# A nanobody against Ferrovibrio hemerythrin

A phenylalanine on a loop just past a helix marks this site on hemerythrin from Ferrovibrio sp. Around it lie helical leucine, valine and glycine residues, with arginines and glutamines toward the edges. The binder is a 120-residue nanobody, numbered sequentially rather than by an antibody scheme. All structures and outcomes here are computed, and binding has not been measured.

Target sequence: MNSMTMCRCATLETIDVRFLAQGIRNALILGNTVRLMPGQAFLFVSDRDPKPFFYQLKNGFPGIFRWDYLGQGPDIWQICITRIAT

Starting nanobody: QVQLQESGGGLVQAGGSLRLSCAASGSISSINVMGWYRQAPGKQRELLASIDNDGYIIYADSVKDRFTISRDNAKNTVYLQINSLKPEDTAVYYCNSLQLDWDGDLVNYWGQGTQVTVSS

Modelled complex:
């Protein structure tokens, strides 16, 4: 784990989407992401790699959000999404 | 599945204002984020403002004091009021809709763009 890129999510709310259908989990993640204030972050926990979701998010919001993998599976994926402070 | 049509661009003097419109049609999801972007020649496309279906707004810092985004959900239309225009605002302005499709996948839709040209 790179300490310079360490997500501040340890003190923020964690959203566990492992038991949700894909549409519900993606809606929840999107809603929480677009409501982040600059510098804020949240952690979500998934049972699959959300990489396709993040590519679409990056295409729609270039330079606005950053995500960091804190756990990379295979069973548990932990991702911190941060609204970049400008 | 979703079509976006921008309008309201044109030639304007520095200090002037324009109101851009983006009408969405087709199979529009109830969960979406619509936004405005611009791309000047030789530059990368940049986000200006976005608004989700609940009215939550993001502005880029470079424009937050001059630009205002709004939406009319009944017309599936998003607007960008662009004030105090400067020659450096000259660009093609694009509408985007980031939607969850009926399978739950996130999909970007882009408009064709509308030209804004600001003369000094």
């Amino acid at each position: 784990m790179n300490s310079m890129t360490m997500c501040r999510c340890a003190t923020l709310e964690t959203i566990d989407v492992r038991f949700l259908a894909q549409g519900i989990r993606n809606a929840l993640i999107l809603g929480n992401t677009v409501r982040l204030m600059p510098g804020q972050a949240f952690l979500f926990v998934s049972d699959r790699d959300p990489k396709p979701f993040f590519y679409q998010l990056k295409n729609g919001f270039p330079g606005i959000f950053r995500w960091d993998y804190l756990g990379q599976g295979p069973d548990i994926w932990q991702i911190c999404i941060t609204r970049i402070a400008t | 599945q979703v079509q976006l049509q921008e309008s309201g661009g044109g030639l304007v003097q520095a200090g002037g204002s324009l109101r851009l419109s983006c009408a969405a049609s087709g199979s529009i999801s109830s969960i979406n984020v619509m936004g405005w972007y611009r791309q000047a020649p030789g530059k990368q496309r940049e986000l200006l403002a976005s608004i989700d279906n609940d009215g939550y707004i993001i502005y880029a810092d470079s424009v937050k004091d001059r630009f205002t985004i709004s939406r009319d959900n009944a017309k599936n239309t998003v607007y960008l009021q662009i004030n105090s225009l400067k020659p450096e605002d000259t660009a093609v302005y694009y509408c985007n809709s980031l939607q969850l499709d009926w399978d739950g996948d996130l999909v970007n839709y882009w408009g064709q763009g509308t030209q804004v040209t600001v003369s000094s």

Each round makes replacements in the nanobody and is compared with the parent, the best design up to that point.

## CDR3 beside the target's loop

Round 1. Against the target, p.Asn108Trp makes for a much better predicted binder. Asn108 hydrogen-bonds to the target's Gln56 and touches Asn59, whereas tryptophan gives these up to lie against Gly60 and Phe61. Glycine leaves room for a broad ring, and covering this surface is probably worth more than the polar bonds. This design becomes the parent.

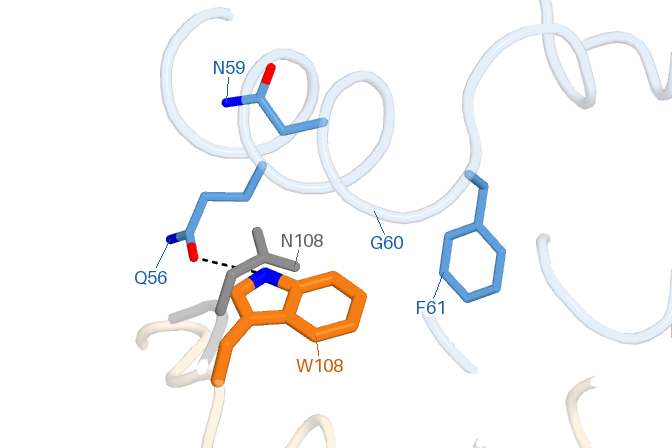
The p.Asn108Trp replacement near Gln56, Gly60 and Phe61, with the old side chain gray, the new one orange and the target's residues blue. Each close-up shows one of several predicted models, with close polar atoms joined by dashes; the discussion ignores those that don't recur across predictions.

## The hydrophobic patches and their rim

Round 2. With p.Ser50Ile and p.Ile58Ser introduced, predicted affinity falls sharply. In the parent's CDR2, Ser50 grazes the target's Phe61, while Ile58 sits against Phe61, Ile64, Phe65 and Arg83. The variant has no reliable placement. Serine would leave that mostly nonpolar patch uncovered, though either change could be responsible.

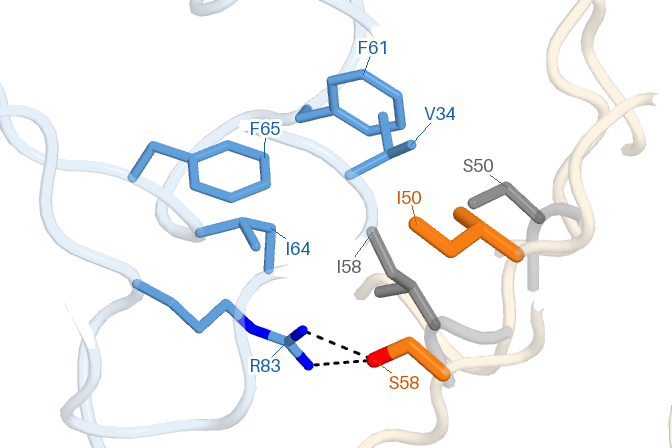
The p.Ser50Ile and p.Ile58Ser replacements near Phe61, Ile64, Phe65 and Arg83.

Round 3. Think of p.Ile58Asp with p.Leu106Arg as a large downgrade to predicted binding. Leu106, in CDR3, normally rests on the target's Phe53, Gln56 and Leu57. The complex can no longer be modelled with confidence, plausibly because both changes put charge on a hydrophobic patch.

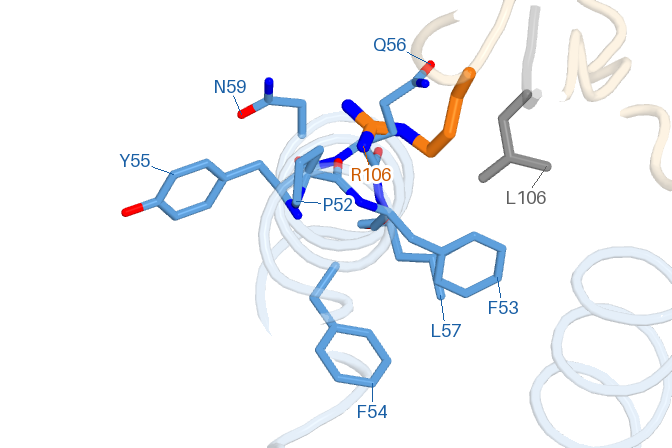
The p.Leu106Arg replacement near Phe53, Gln56 and Leu57, with the variant laid onto the parent's pose.

Round 4. A first look at p.Asp103Leu with p.Leu106Gln suggests great harm to predicted binding. Asp103, also in CDR3, only brushes the target's Gln22, so losing the leucine beside Phe53 is the likelier cause. No dependable pose emerges to check this.

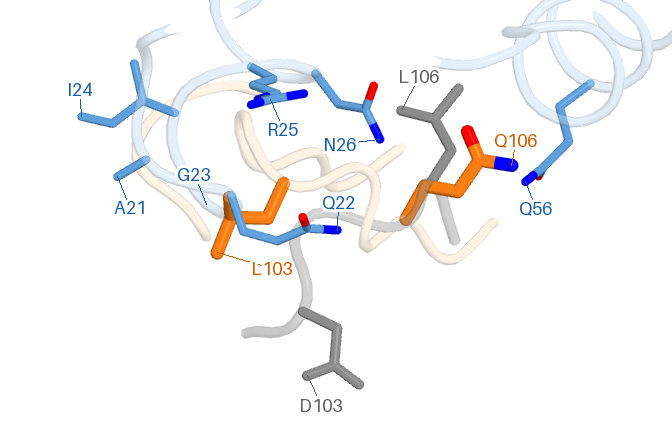
The p.Asp103Leu and p.Leu106Gln replacements near Gln22, Asn26 and Gln56, with the variant laid onto the parent's pose.

Round 5. The pair p.Tyr56Trp and p.Ile58Lys makes for a far worse predicted binder. The parent's Tyr56, in CDR2, leans on the target's Arg35. The variant's position is uncertain, but lysine would bring positive charge to a nonpolar patch bordered by the target's Arg83.

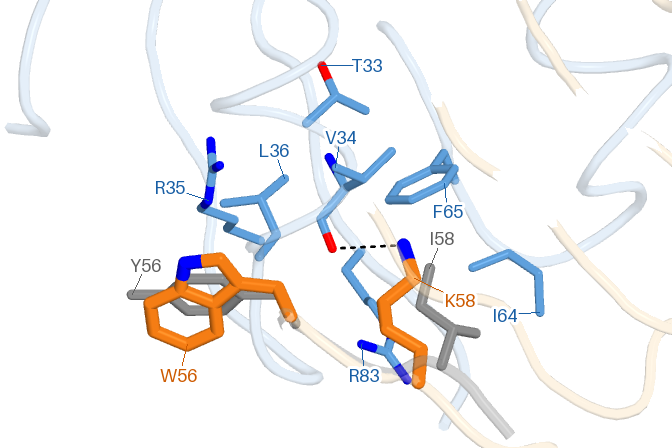
The p.Tyr56Trp and p.Ile58Lys replacements near Arg35, Phe65 and Arg83.

Round 6. With p.Asp103Asn and p.Leu106Pro, computed affinity drops steeply, and docking is again unresolved. The first change is conservative and peripheral. The second shortens the side chain facing the target's Phe53 and constrains the CDR3 backbone, making it the stronger suspect.

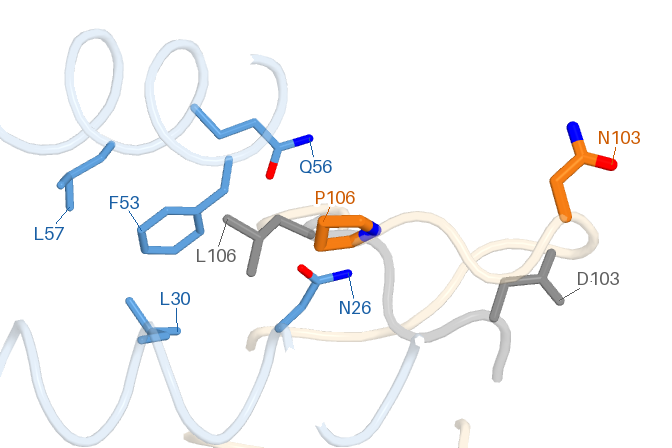
The p.Asp103Asn and p.Leu106Pro replacements near Asn26, Phe53 and Gln56.

Round 7. Think of p.Ile31Trp as a major downgrade to modelled binding. Ile31, in CDR1, touches the target's Ala27 and Leu30, while tryptophan moves along the helix to Leu30, Gly31 and Val34. The binder's Val33, Leu100 and Leu106 all lose contacts, suggesting that the double ring is bulky enough to unseat them.

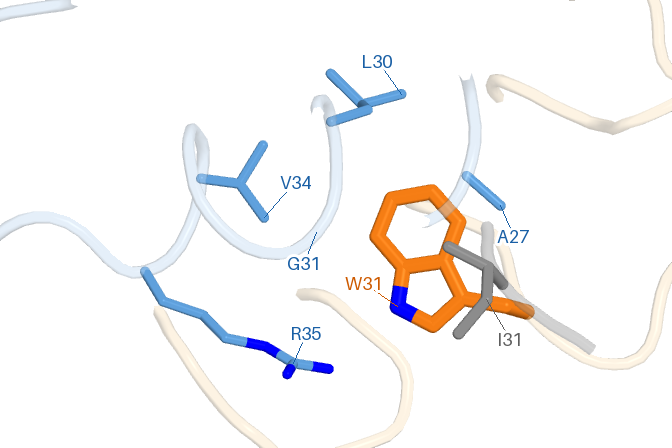
The p.Ile31Trp replacement near Ala27, Leu30, Gly31 and Val34.

Round 8. On a quick pass, p.Tyr56Arg with p.Gly104Arg seems to hurt predicted binding badly. No trustworthy pose results. One arginine would face the target's Arg35, a like charge. The other displaces a CDR3 glycine whose backbone hydrogen-bonds to the target's Asn26, and either could explain the loss.

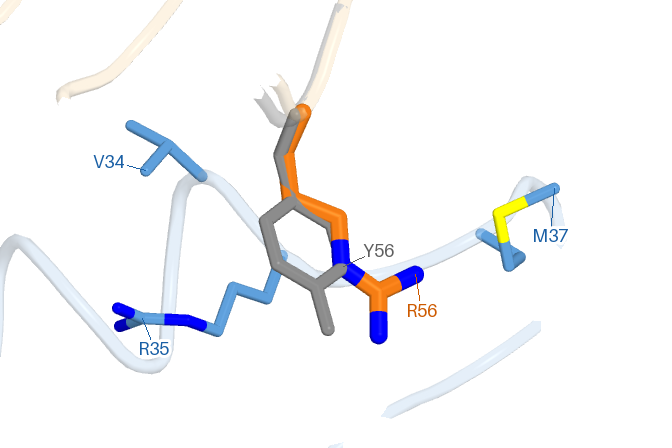
The p.Tyr56Arg replacement near Val34, Arg35 and Met37.

Round 9. Against the target, p.Ile58Leu makes for a much worse predicted binder. Leucine keeps the target's Phe61 and Arg83 but misses Ile64 and Phe65. Since the two side chains differ only in branching, this patch appears to select for shape as well as hydrophobicity.

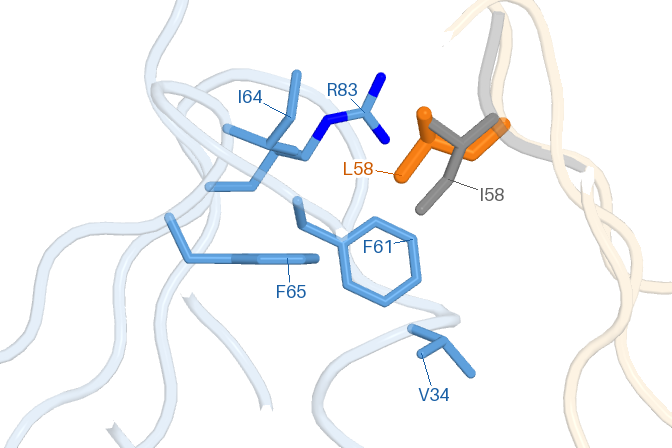
The p.Ile58Leu replacement near Phe61, Ile64, Phe65 and Arg83.

Round 10. With p.Asp52Tyr and p.Leu106Ile introduced, expected affinity falls a long way. In CDR2, tyrosine trades Asp52's salt bridge to the target's Arg35 for broader contact with Leu30, Gly31, Val34 and Arg35. Ile106 keeps leucine's partners, but Ile58 slips off the target's Ile64 and Phe65. That slip echoes round 9 and may matter, although neither replacement is isolated.

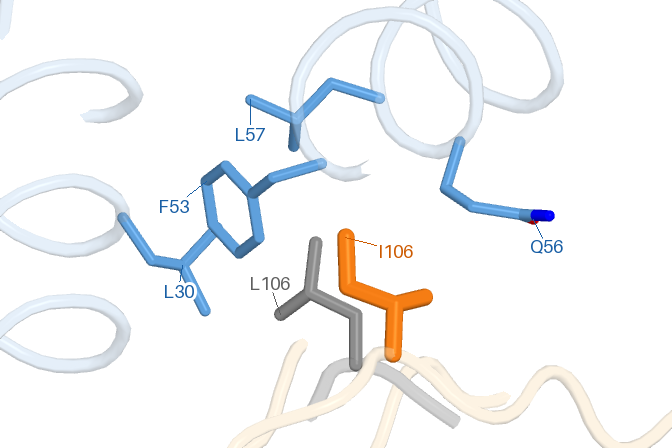
The p.Leu106Ile replacement near Leu30, Phe53, Gln56 and Leu57.

## CDR1 and CDR3 along the helices

Round 11. Think of p.Ile31Tyr as an upgrade to predicted binding. Tyrosine keeps the target's Ala27 and Leu30 and adds Gly31. A single ring apparently fits over this glycine with less disruption than tryptophan causes. The gain comes even though the binder's Asp52 and Asp54 lose their salt bridges to Arg35. Tyr31 is carried forward.

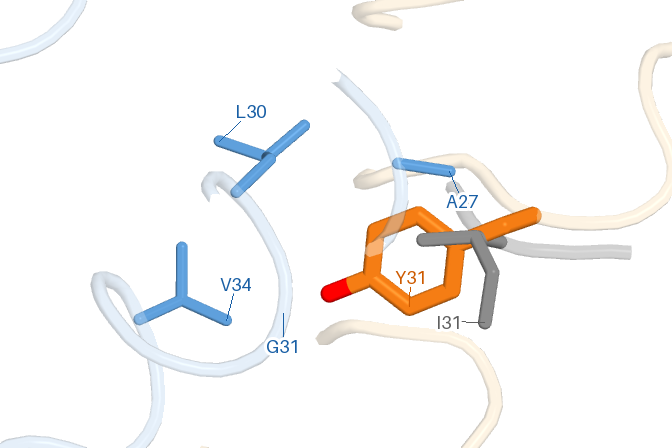
The p.Ile31Tyr replacement near Ala27, Leu30 and Gly31.

Round 12. At first pass, p.Ser29Pro with p.Leu98Phe seems to help predicted binding. The parent's Leu98, in CDR3, reaches only the target's Leu30, whereas phenylalanine spans Leu30, Phe53, Gln56 and Phe61. Asp52 also regains its salt bridge. Filling the space between the target's aromatic rings is the likely benefit. Position 29 in CDR1 makes no lasting contact either way, though proline could help by stiffening the loop. Both replacements join the parent.

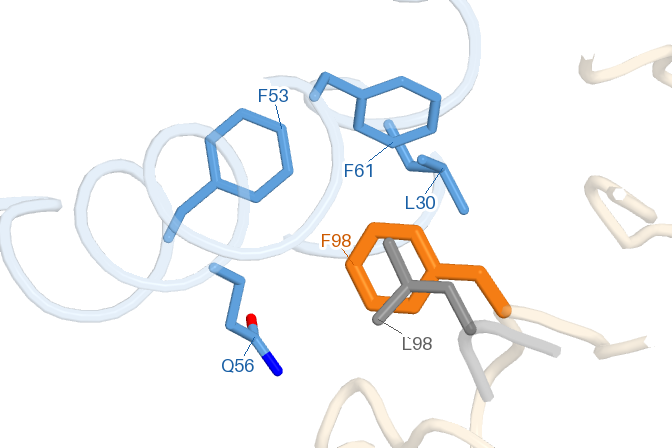
The p.Leu98Phe replacement among Leu30, Phe53, Gln56 and Phe61.

Round 13. Against the target, p.Asp105Glu leaves predicted binding about unchanged. Both acids only skim the target's Gln22 and Asn26 from the edge of CDR3, so extra length seems to buy nothing. The parent stays.

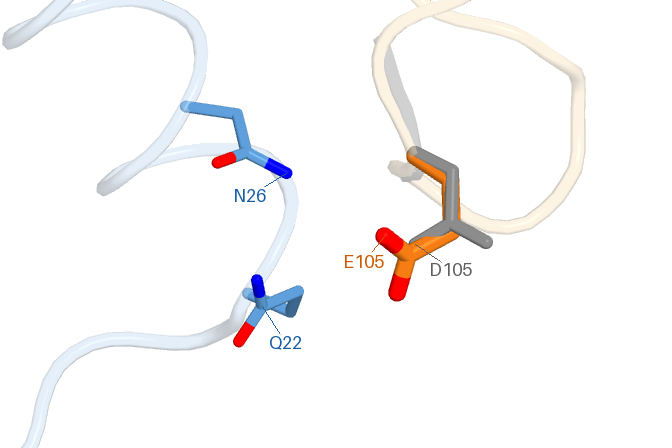
The p.Asp105Glu replacement near Gln22 and Asn26.

## CDR2 and CDR3 around the aromatic cluster

Round 14. With p.Ile58Trp, computed affinity falls heavily and the nanobody finds no convincing pose. Tryptophan is probably too large for the space isoleucine occupies against the target's Phe61, Ile64 and Phe65.

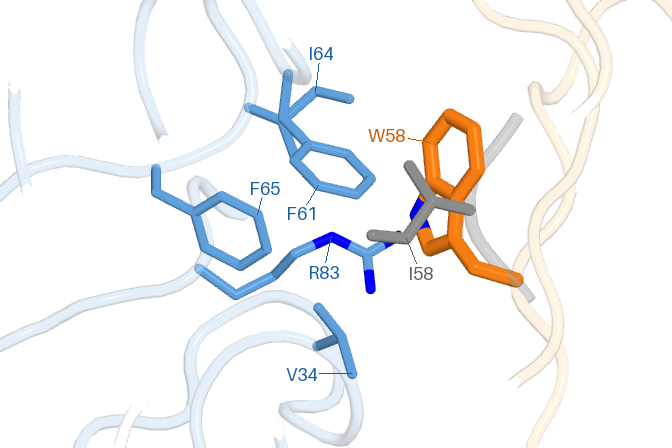
The p.Ile58Trp replacement near Phe61, Ile64 and Phe65.

Round 15. Think of p.Ile58Met with p.Leu106Asn as a severe downgrade to predicted binding. Methionine picks up the target's Val34 but misses Ile64. In this parent, Leu106 touches the target's Asn26, Leu30 and Phe53 and makes a backbone hydrogen bond to Gln56, none of which asparagine sustains. The pose shifts and Gly104 loses its bond to Asn26, perhaps because both anchors are disturbed.

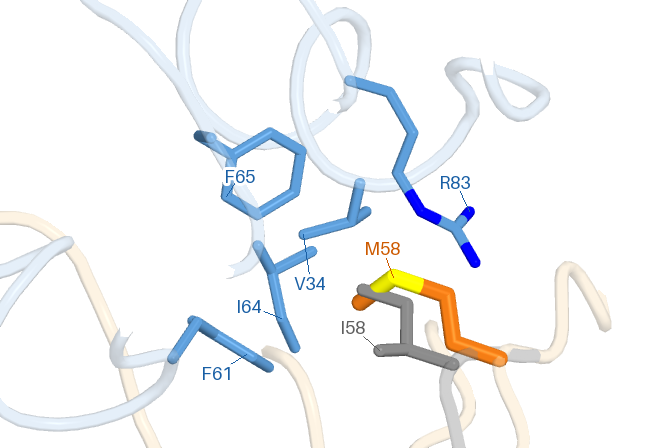
The p.Ile58Met replacement near Val34, Phe61, Ile64 and Phe65.

Round 16. On a quick pass, p.Asp105Leu seems neutral for predicted binding. Leucine settles against the target's Gln22, which aspartate only grazes, but covering this polar edge apparently earns little. Asp105 is retained.

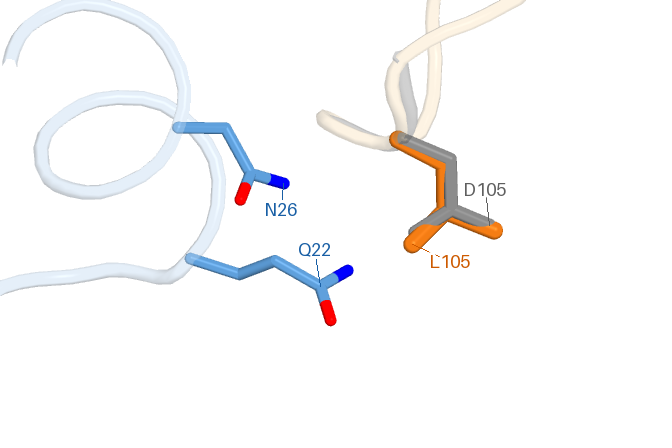
The p.Asp105Leu replacement near Gln22 and Asn26.

Round 17. Against the target, p.Phe98Thr makes for a far worse predicted binder. Threonine holds none of the ring's contacts with the target's Leu30, Phe53, Gln56 and Phe61, and the binder's Tyr31, Val33 and Tyr37 also lose contacts. This supports Phe98 as a central anchor, though it does not measure its advantage over leucine.

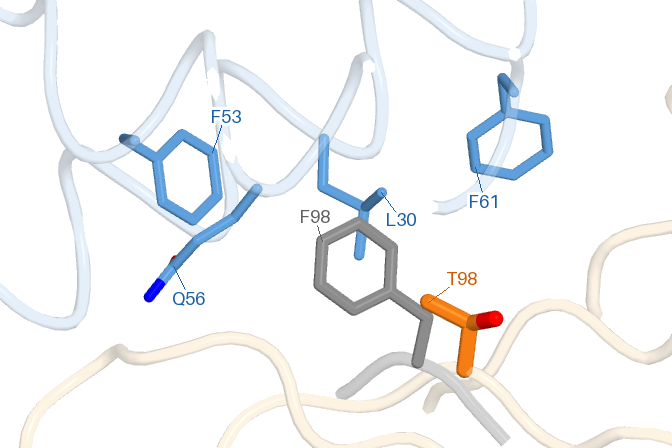
The p.Phe98Thr replacement among Leu30, Phe53, Gln56 and Phe61.

Round 18. With p.Leu106Val and p.Val107Tyr introduced, modelled affinity drops sharply. Valine touches only the target's Gln56, giving up Asn26, Leu30 and Phe53. Next door, tyrosine loses even Val107's slight contact with Gln56. The shorter reach at 106 is a plausible cause, but the effects are not separated.

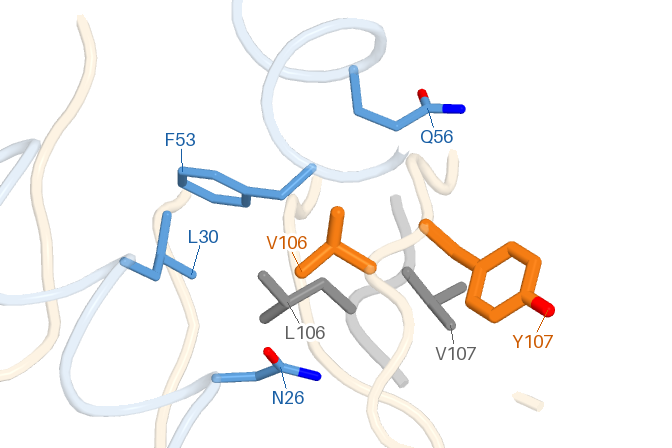
The p.Leu106Val and p.Val107Tyr replacements near Leu30, Phe53 and Gln56.

Round 19. Think of p.Asp54Ser with p.Leu100Pro as roughly neutral for predicted binding. Serine drops CDR2's Asp54 salt bridge to the target's Arg35. In CDR3, proline exchanges Leu100's contacts with the target's Gly23 and Asn26 for a glancing one with Ala27. These rim contacts appear dispensable, unless the changes offset each other. Neither is kept.

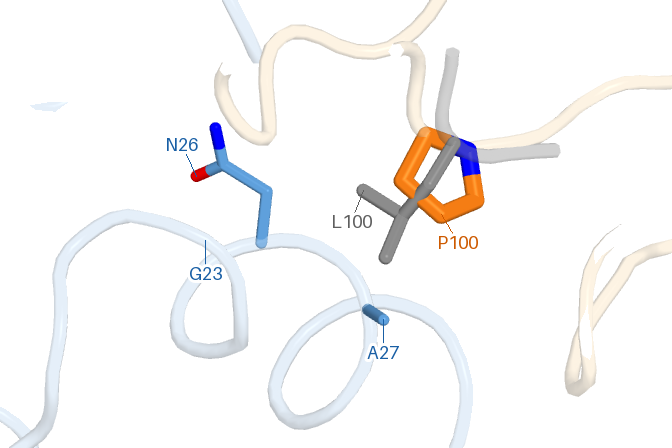
The p.Leu100Pro replacement near Gly23, Asn26 and Ala27.

## The whole interface

The best design comes from round 12 and carries p.Ser29Pro, p.Ile31Tyr, p.Leu98Phe and p.Asn108Trp. It is predicted to bind far better than the starting nanobody, with a confidently modelled interface.

Best design: QVQLQESGGGLVQAGGSLRLSCAASGSIPSYNVMGWYRQAPGKQRELLASIDNDGYIIYADSVKDRFTISRDNAKNTVYLQINSLKPEDTAVYYCNSFQLDWDGDLVWYWGQGTQVTVSS

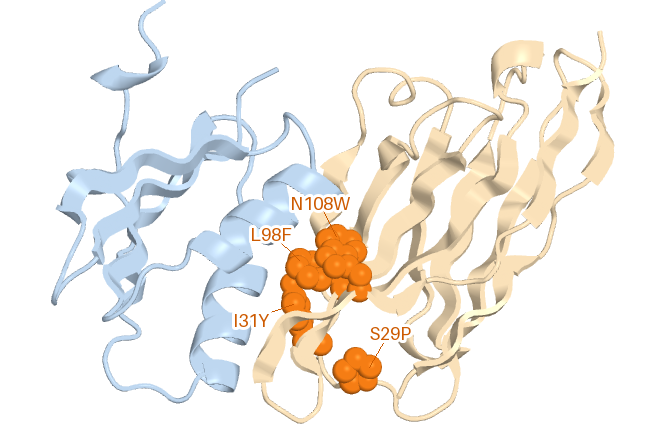
The whole complex, with the target pale blue, the binder pale orange and the side chains that differ from the start as orange spheres.

The predictions favor close-fitting hydrophobic cover around the target's Phe61, Phe53 and Leu30. On the binder, that means tryptophan at 108 over Gly60 and Phe61, phenylalanine at 98 between the aromatic rings, and tyrosine rather than tryptophan at 31 over Gly31. Position 58 wants isoleucine, with even leucine faring much worse. Leucine is the safest choice at 106, although every alternative there comes paired with another change.

At the rim, binder position 105 tolerates an acid or leucine, and 54 and 100 appear permissive. Asp52 and Tyr56 beside the target's Arg35, and Gly104 beside its Asn26, are prudent to keep on the evidence of paired replacements. The predictions argue against small polar or charged side chains at the hydrophobic anchors, positive charge beside the target's arginines, and bulk that gains contacts at its neighbours' expense.